The starting design was a 123-residue nanobody (VHH), modelled against an acyl-CoA-binding protein from Pseudomonas and resting on a largely helical surface. All structures and outcomes described here came from computational prediction and may not reflect real binding.

Target sequence: MNELDQRFKRATEIANRDIGFKPEAAVLLRSYALYKQATIGDIEGERPEPDEVVDIAKYAAWEQLEGMSSDEAKQQYVNLVEKTLAE

Starting design: QVQLVESGGGLVQAGGSLRLSCAASGSMLSIVAMGWYRQAPGKERELVAAILLDGGLIYADSVKGRFTISRDNAKNTVYLQMNSLKPEDTAVYYCNFVKLSGLLGVLLSTDYWGKGTPVTVSS

Structure prediction before any mutation:
């Protein structure tokens, strides 16, 4: 596992802990989208139904990352988690 | 956590207007969506209108052009302006705020609900 993969793994463990990491909703949506882009890639599938409010927000956040490479998404995820912890 | 207090419901004649308010208290940092649902007797609760974190608006087809959702960020308050009311709009209206949380790259959501404010539109 290379250095970026190790940093990505540690960042996901930090974001998952039940201490100190309580980001605002915008950070949560972006971190979710970056995680999905890093681990799955570009979003696929149908848009959510109009009344699925949370799914619409998640879809929009992930769709904005279309075309971003896995390594780029991992790096941005790490940066986001580290920035949020410093605040 | 988040507490919601609705106001503005009542009895109104068809063609009339009402403005619903929902005041929120507590932490807003994790709130991704705010909105209104309604439930008429014998029916399932349905979405009426919502505001997303990015400002996106969602309306049920049955209320488009008649209802307007808005928010006052300084007061943590969400409004529903209901114009051209019809008897079919008769329902209990519930304010809803949706909180996000994360776990292992999975977003979880928690709904907060008000107690509801009844709206009756007479013919």
């Amino acid at each position: 596992m290379n250095e970026l993969d190790q940093r990505f793994k540690r960042a996901t463990e930090i974001a998952n802990r039940d201490i100190g990491f309580k980001p605002e909703a915008a950070v949560l949506l972006r971190s979710y989208a970056l995680y999905k882009q890093a681990t799955i890639g570009d979003i696929e599938g149908e848009r959510p139904e109009p009344d699925e409010v949370v799914d619409i927000a998640k879809y929009a956040a992930w769709e904005q990352l279309e075309g971003m490479s896995s390594d780029e998404a991992k790096q941005q995820y790490v940066n986001l988690v580290e920035k949020t912890l410093a605040e | 956590q988040v507490q919601l207090v609705e106001s503005g419901g009542g009895l109104v004649q068809a063609g009339g207007s009402l403005r619903l308010s929902c005041a929120a208290s507590g932490s807003m940092l994790s709130i991704v969506a705010m909105g209104w649902y309604r439930q008429a007797p014998g029916k399932e609760r349905e979405l009426v209108a919502a505001i997303l974190l990015d400002g996106g608006l969602i309306y049920a087809d049955s209320v488009k052009g008649r209802f307007t959702i808005s928010r006052d960020n300084a007061k943590n308050t969400v409004y529903l302006q209901m114009n051209s009311l019809k008897p079919e709009d008769t329902a209990v209206y519930y304010c809803n705020f949706v909180k996000l949380s994360g776990l292992l790259g999975v977003l979880l959501s928690t709904d907060y609900w008000g107690k509801g404010t009844p709206v009756t539109v007479s013919s």

Residues are numbered sequentially along each chain, with no antibody numbering scheme. In CDR1, the binder's L29 lay against target E24 and made a backbone-to-backbone hydrogen bond with target A25, while binder V32 met target L29. In CDR2, binder L53 covered target A25 and A26. The target's V53 was surrounded by the binder's A50, I58 and framework L47, the last also reaching target D51.

In CDR3, binder V98 and S109 met target V54, and binder L100 met target L29. Binder L104 leaned on target N16 and hydrogen-bonded to it through its own backbone, and binder L107 nestled among the target's L28, L29, Y32 and K58. Every mutation below is in the binder, and each design was built on the running best, initially this one.

Adding V32W/G102F was predicted to make binding much weaker. Binder V32 had rested against target L29, and G102 had only grazed target A15 and L28. The model could not place the variant with confidence, so its contacts were unknown. Large aromatic rings may have crowded the interface, and losing glycine may have restricted CDR3.

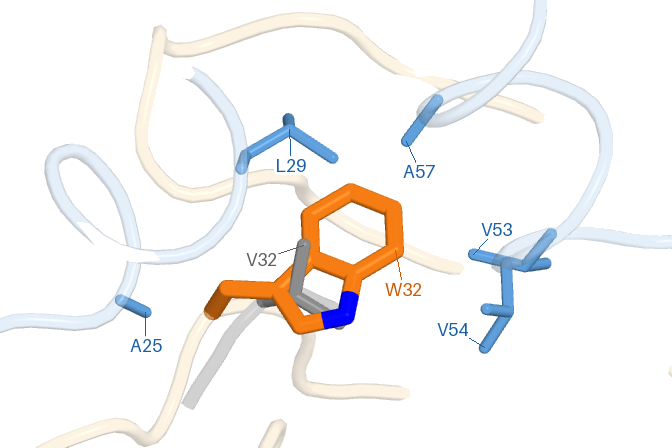
V32W near target A25, L29, V53, V54 and A57, with the old side chain gray, the new one orange and target residues blue. Each close-up shows one of several predicted models, with close polar atoms joined by dashes; the text goes by what most predictions agree on, which may be fewer bonds.

By the model's reckoning, V32W/L52F/L53F/S109G was a far weaker binder than the running best. Again no reliable binding arrangement emerged. The mutations put rings where the binder had faced the target's small or aliphatic A25, A26, L29, V53 and I56, and removed the serine that had met target V54. Sharing V32W with the previous design made tryptophan a suspect, though it was never tested alone.

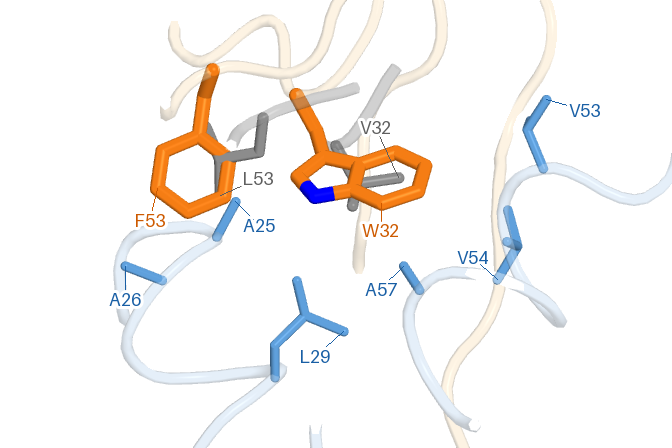
V32W and L53F with target A25, A26, L29, V53, V54 and A57.

Grafting V98I/S101K onto the running best improved its predicted grip on the target. Binder V98 had met only target V54, whereas isoleucine, one carbon larger, reached V53 too. Binder K101, like the serine before it, merely brushed target L28. Elsewhere, binder L100 gained target L28 and binder L103 gained target A15 and F21, although binder L104 lost its hydrogen bond. Fuller coverage of the two valines was a plausible reason for the gain, but the mutations were not separated. Both were carried forward.

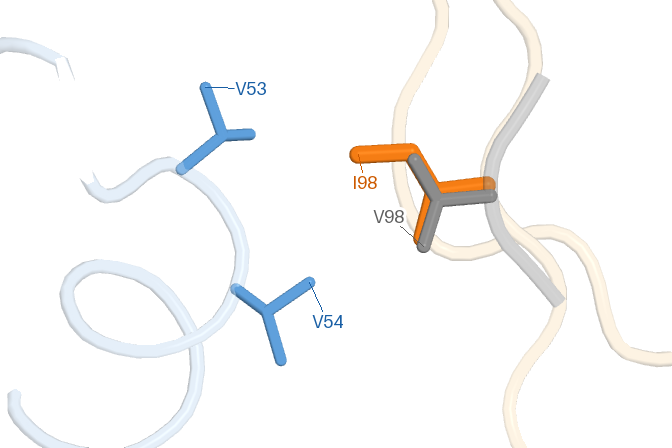
V98I beside target V53 and V54.

In simulations of the complex, S30G/I31S was predicted to bind less favorably than the running best. Both binder positions had made only light contact, and position 30 now lost touch with target P23 and L28. Next door, binder L29 lost its contact with target E24 and its hydrogen bond to A25, while binder L103 left target F21. A more flexible, less hydrophobic CDR1 may have held its neighboring backbone in place less well.

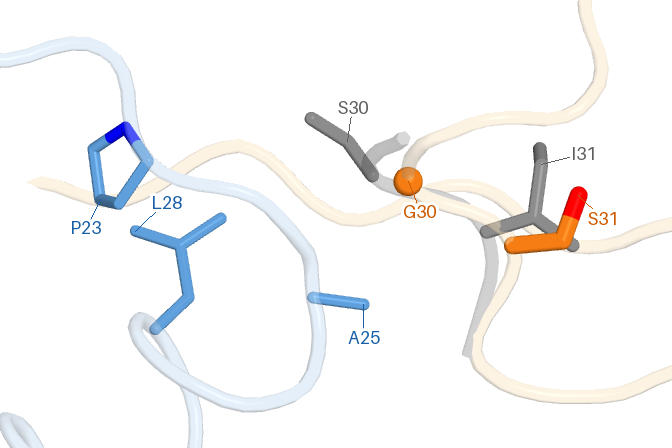
S30G and I31S with target P23, A25 and L28.

Against the target, L104A made for a better predicted binder. The leucine had lain against target T12, N16 and Y35. Alanine kept T12 and Y35 and traded the packing against N16 for a restored backbone hydrogen bond to it. This single mutation suggested that a small side chain let the loop settle into a better hydrogen-bonding position. It was carried forward, even though binder A50 lost target V53 and binder L103 lost target A15 and F21.

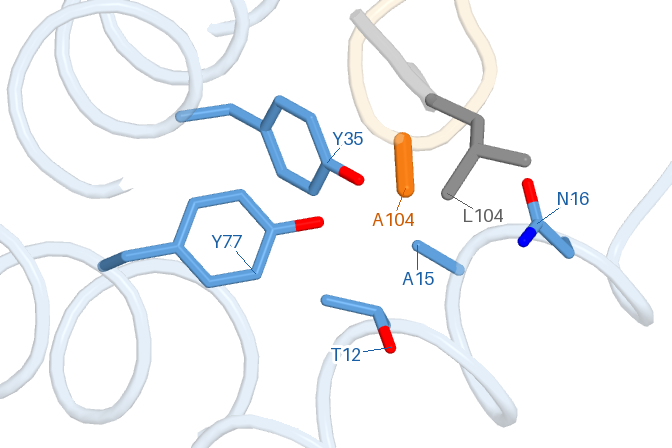
L104A among target T12, A15, N16, Y35 and Y77.

Adding M28L/L103G was expected to make little difference to binding. Binder position 28 had no lasting target contact with either side chain, and position 103 only skimmed target A15 and N16, whether leucine or glycine. Binder A50 regained target V53. The leucine at 103 appeared dispensable, but the running best stayed as it was.

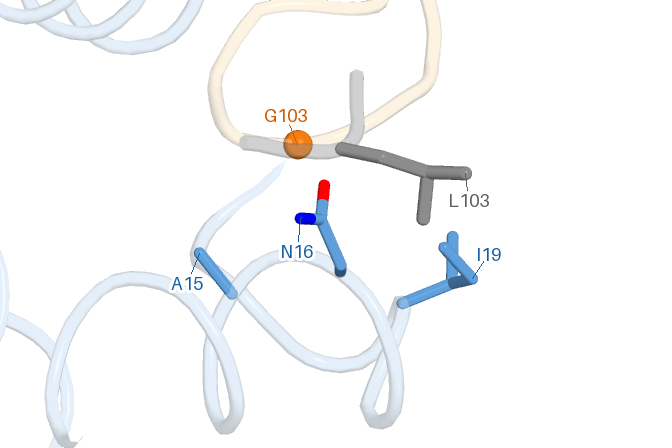
L103G near target A15, N16 and I19.

The model rated S30P/L52F a much weaker binder than the running best. Binder S30 had by now been donating a hydrogen bond to the backbone of target P23. Proline, which has no donor, lay against target E24, A25 and L28 instead, and binder L29 lost its bond to A25. Binder F52 pressed against target V53, I56 and A57, where leucine had made only glancing contact, while binder I58 lost V53. The added nonpolar contact apparently did not repay the lost hydrogen bonds and displaced packing.

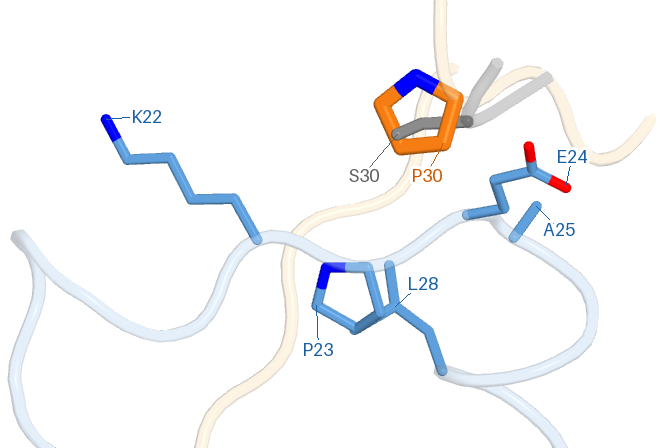
S30P with target K22, P23, E24, A25 and L28.

Grafting L52W/L103F onto the running best greatly loosened its predicted grip. Binder W52 met target V53 and I56 and hydrogen-bonded to the V53 backbone, yet binder I58 again lost V53. Binder F103 stayed as peripheral to target A15 and N16 as leucine had been. Every design with a ring at binder position 52 had fared badly, always alongside other mutations, which hinted that bulk there disturbed the fit around target V53.

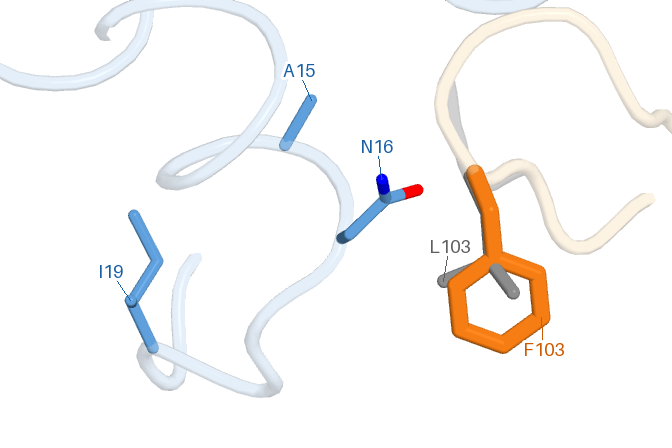
L103F near target A15, N16 and I19.

In the simulated complex, L53H/I58L/K101S/L103G was predicted to bind more favorably than the running best. Binder H53 kept target A25 and A26 and added L29, which binder V32 no longer met. Binder L58 held target V53 and also reached I56. Binder positions 101, now serine again, and 103 remained marginal. The flat histidine ring and the differently branched leucine probably fitted the nonpolar surface better, although neither was isolated. All four mutations were carried forward.

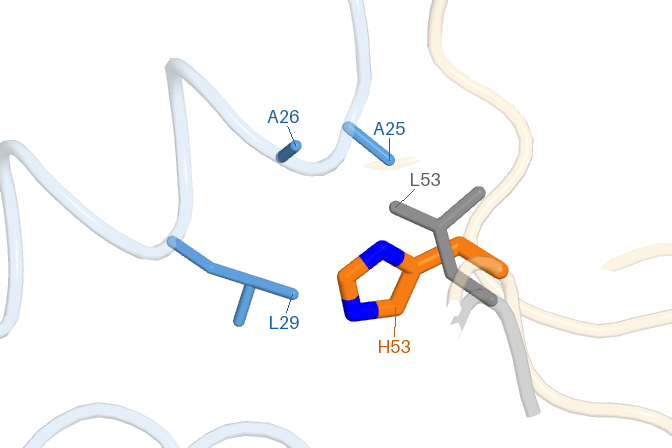
L53H beside target A25, A26 and L29.

A33S/L108P made for a far worse binder in the prediction. Binder A33 had sat at the fringe of target V53, L108 had made no persistent contact, and the variant could not be docked convincingly. Proline might have distorted CDR3, or serine might have been unwelcome near the valine. This design alone could not distinguish the two.

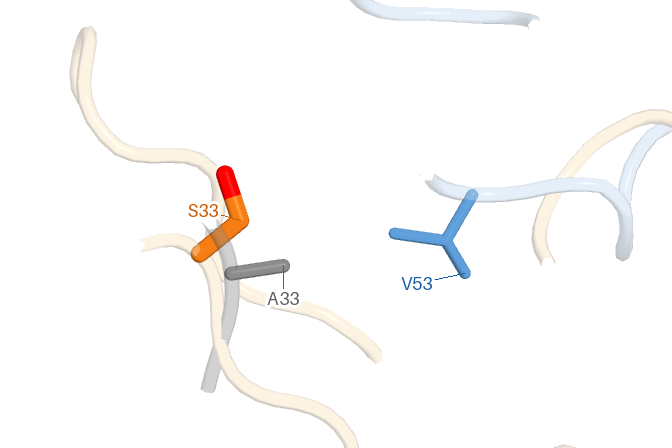
A33S near target V53, with the variant laid onto the earlier design's pose.

Adding L29S/H53S/L58I/A104Y was predicted to weaken binding. Binder S29 gave up the close contact with target E24 and the hydrogen bond to A25. Binder S53 only brushed target A25 and L29, and binder I58 lost target I56. Binder Y104 shifted from target T12 and Y35 to N16 and Y77, without the backbone hydrogen bond. That fitted a preference for a small residue at 104, but with so much lost at once, no single mutation could be blamed.

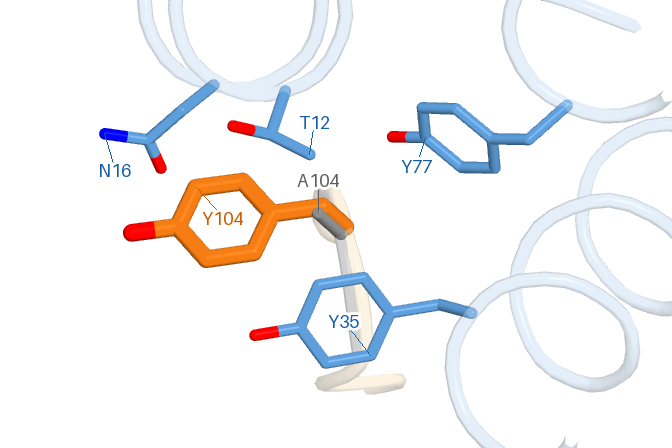
A104Y among target T12, N16, Y35 and Y77.

By the model's estimate, M28L/L29F/A104G/V106S was a far weaker binder than the running best. No trustworthy complex was found. M28L had been tolerated earlier, and binder V106 had only grazed target Y32. Suspicion therefore fell on binder positions 29 and 104, which had anchored their loops to target A25 and N16. Phenylalanine may have been too large for the first, and glycine too flexible for the second.

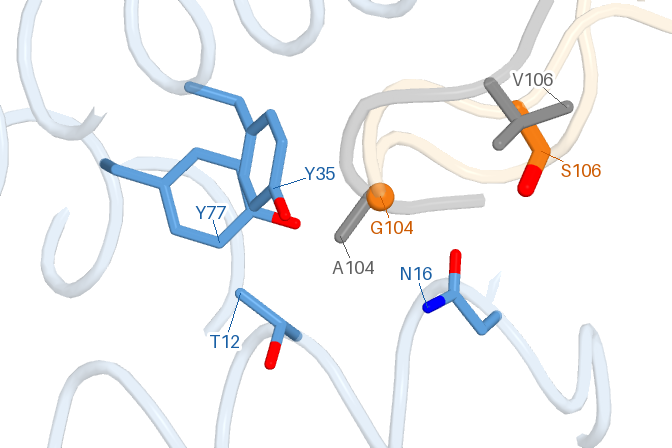
A104G and V106S, shown with target T12, N16, Y35 and Y77.

Grafting A33S alone onto the running best sharply loosened its predicted grip. Once more the model found no dependable placement, so this mutation was damaging even without L108P. The alanine's faint contact with target V53 did not explain so large an effect. A hydroxyl may have been poorly accommodated in these nonpolar surroundings, or may have altered how CDR1 sat.

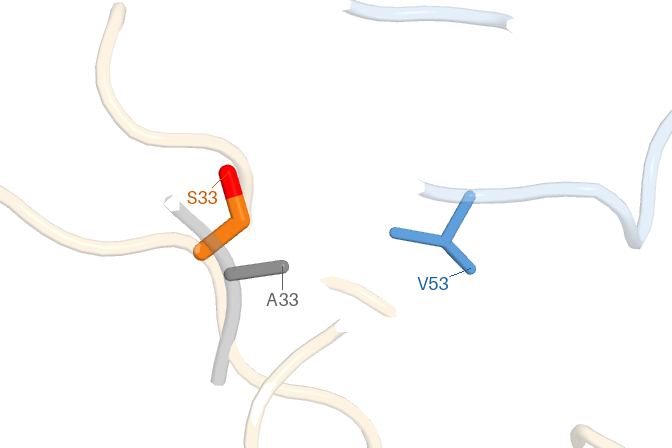
The single mutation A33S near target V53, with the variant laid onto the earlier design's pose.

In simulations, M34K was expected to bind about as favorably as the running best. Neither methionine nor lysine made sustained contact with the target, and the mutation was not kept. This side chain usually points into a nanobody's core, so an unchanged binding prediction did not show that a charge there would be harmless to folding.

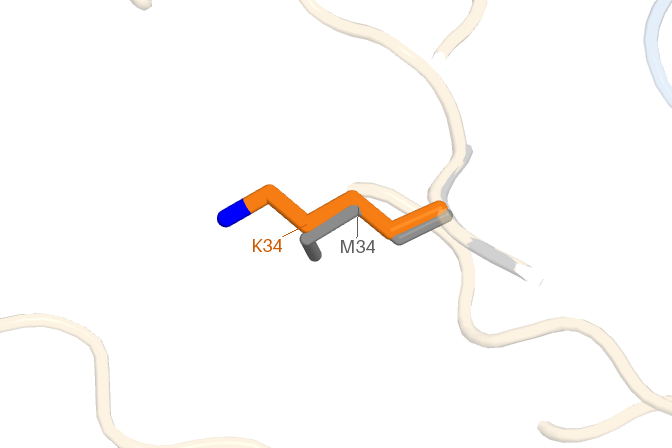
M34K, with no target residue close enough to be drawn.

Against the target, V106S left predicted binding essentially unchanged. Serine lost the valine's light touch on target Y32, apparently at little cost, and was not adopted. This made V106S an unlikely sole cause of the earlier decline with M28L/L29F/A104G/V106S.

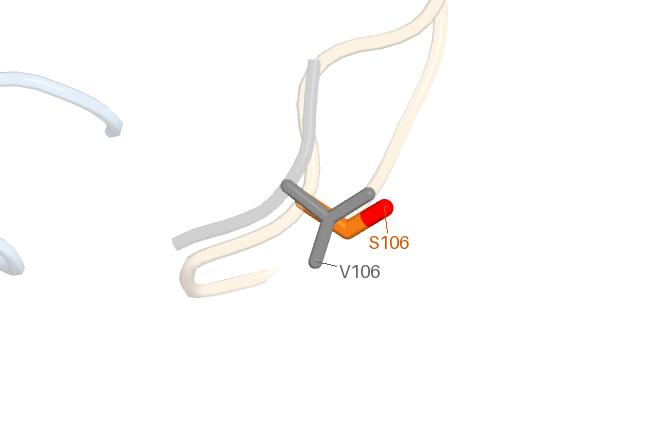
V106S, with no target residue near enough to be shown.

Adding I31V/I98F/L100F/L107V was expected to make binding much weaker. Binder V31 still skimmed target A25, and F98 still met target V53 and V54. Binder F100 spread from target L29 to L28 and V54, while the shorter V107 lost target L29 but kept L28, Y32 and K58. Binder A50 and S109 gained target V53 and V54, respectively, but binder S30 lost its hydrogen bond to target P23. Broader contact did not mean a better fit, perhaps because the rings shifted the loops.

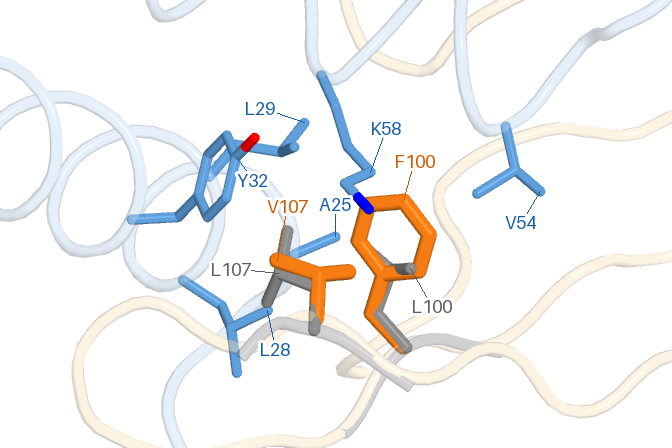
L107V and L100F with target A25, L28, L29, Y32, V54 and K58.

The best design overall carried L53H/I58L/V98I/L103G/L104A, with binder position 101 back at its original serine. It was predicted to bind far better than the starting design, and its interface was modelled with confidence.

Final design: QVQLVESGGGLVQAGGSLRLSCAASGSMLSIVAMGWYRQAPGKERELVAAILHDGGLLYADSVKGRFTISRDNAKNTVYLQMNSLKPEDTAVYYCNFIKLSGGAGVLLSTDYWGKGTPVTVSS

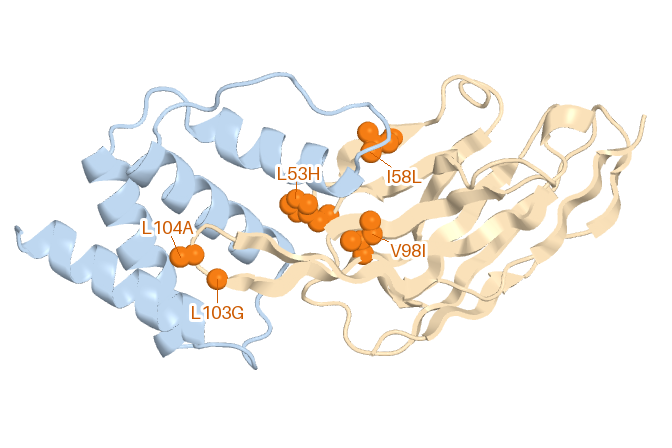
The whole final complex, with the target pale blue, the binder pale orange and side chains that differ from the start as orange spheres.

For this target, the predictions favor mostly medium-sized aliphatic side chains on its nonpolar patches. Binder L47, L58 and I98 surround target V53 and between them reach D51, V54 and I56. Binder L100 and L107 cover target L29, with L107 extending to L28, Y32 and K58, and binder H53 lies over target A25, A26 and L29. The predictions also favor keeping the hydrogen bonds from binder L29 to target A25, binder S30 to target P23 and binder A104 to target N16, with alanine apparently small enough to allow that bond while still touching target T12 and Y35.

Binder positions 28, 101, 103 and 106 appear more forgiving. The clearest thing to avoid is serine in place of binder A33. On the less direct evidence of combined mutations, the predictions also disfavor large aromatics at binder positions 29, 32, 52, 98, 100 and 104, glycine or proline at 30, and extra contact gained at the expense of the anchoring hydrogen bonds.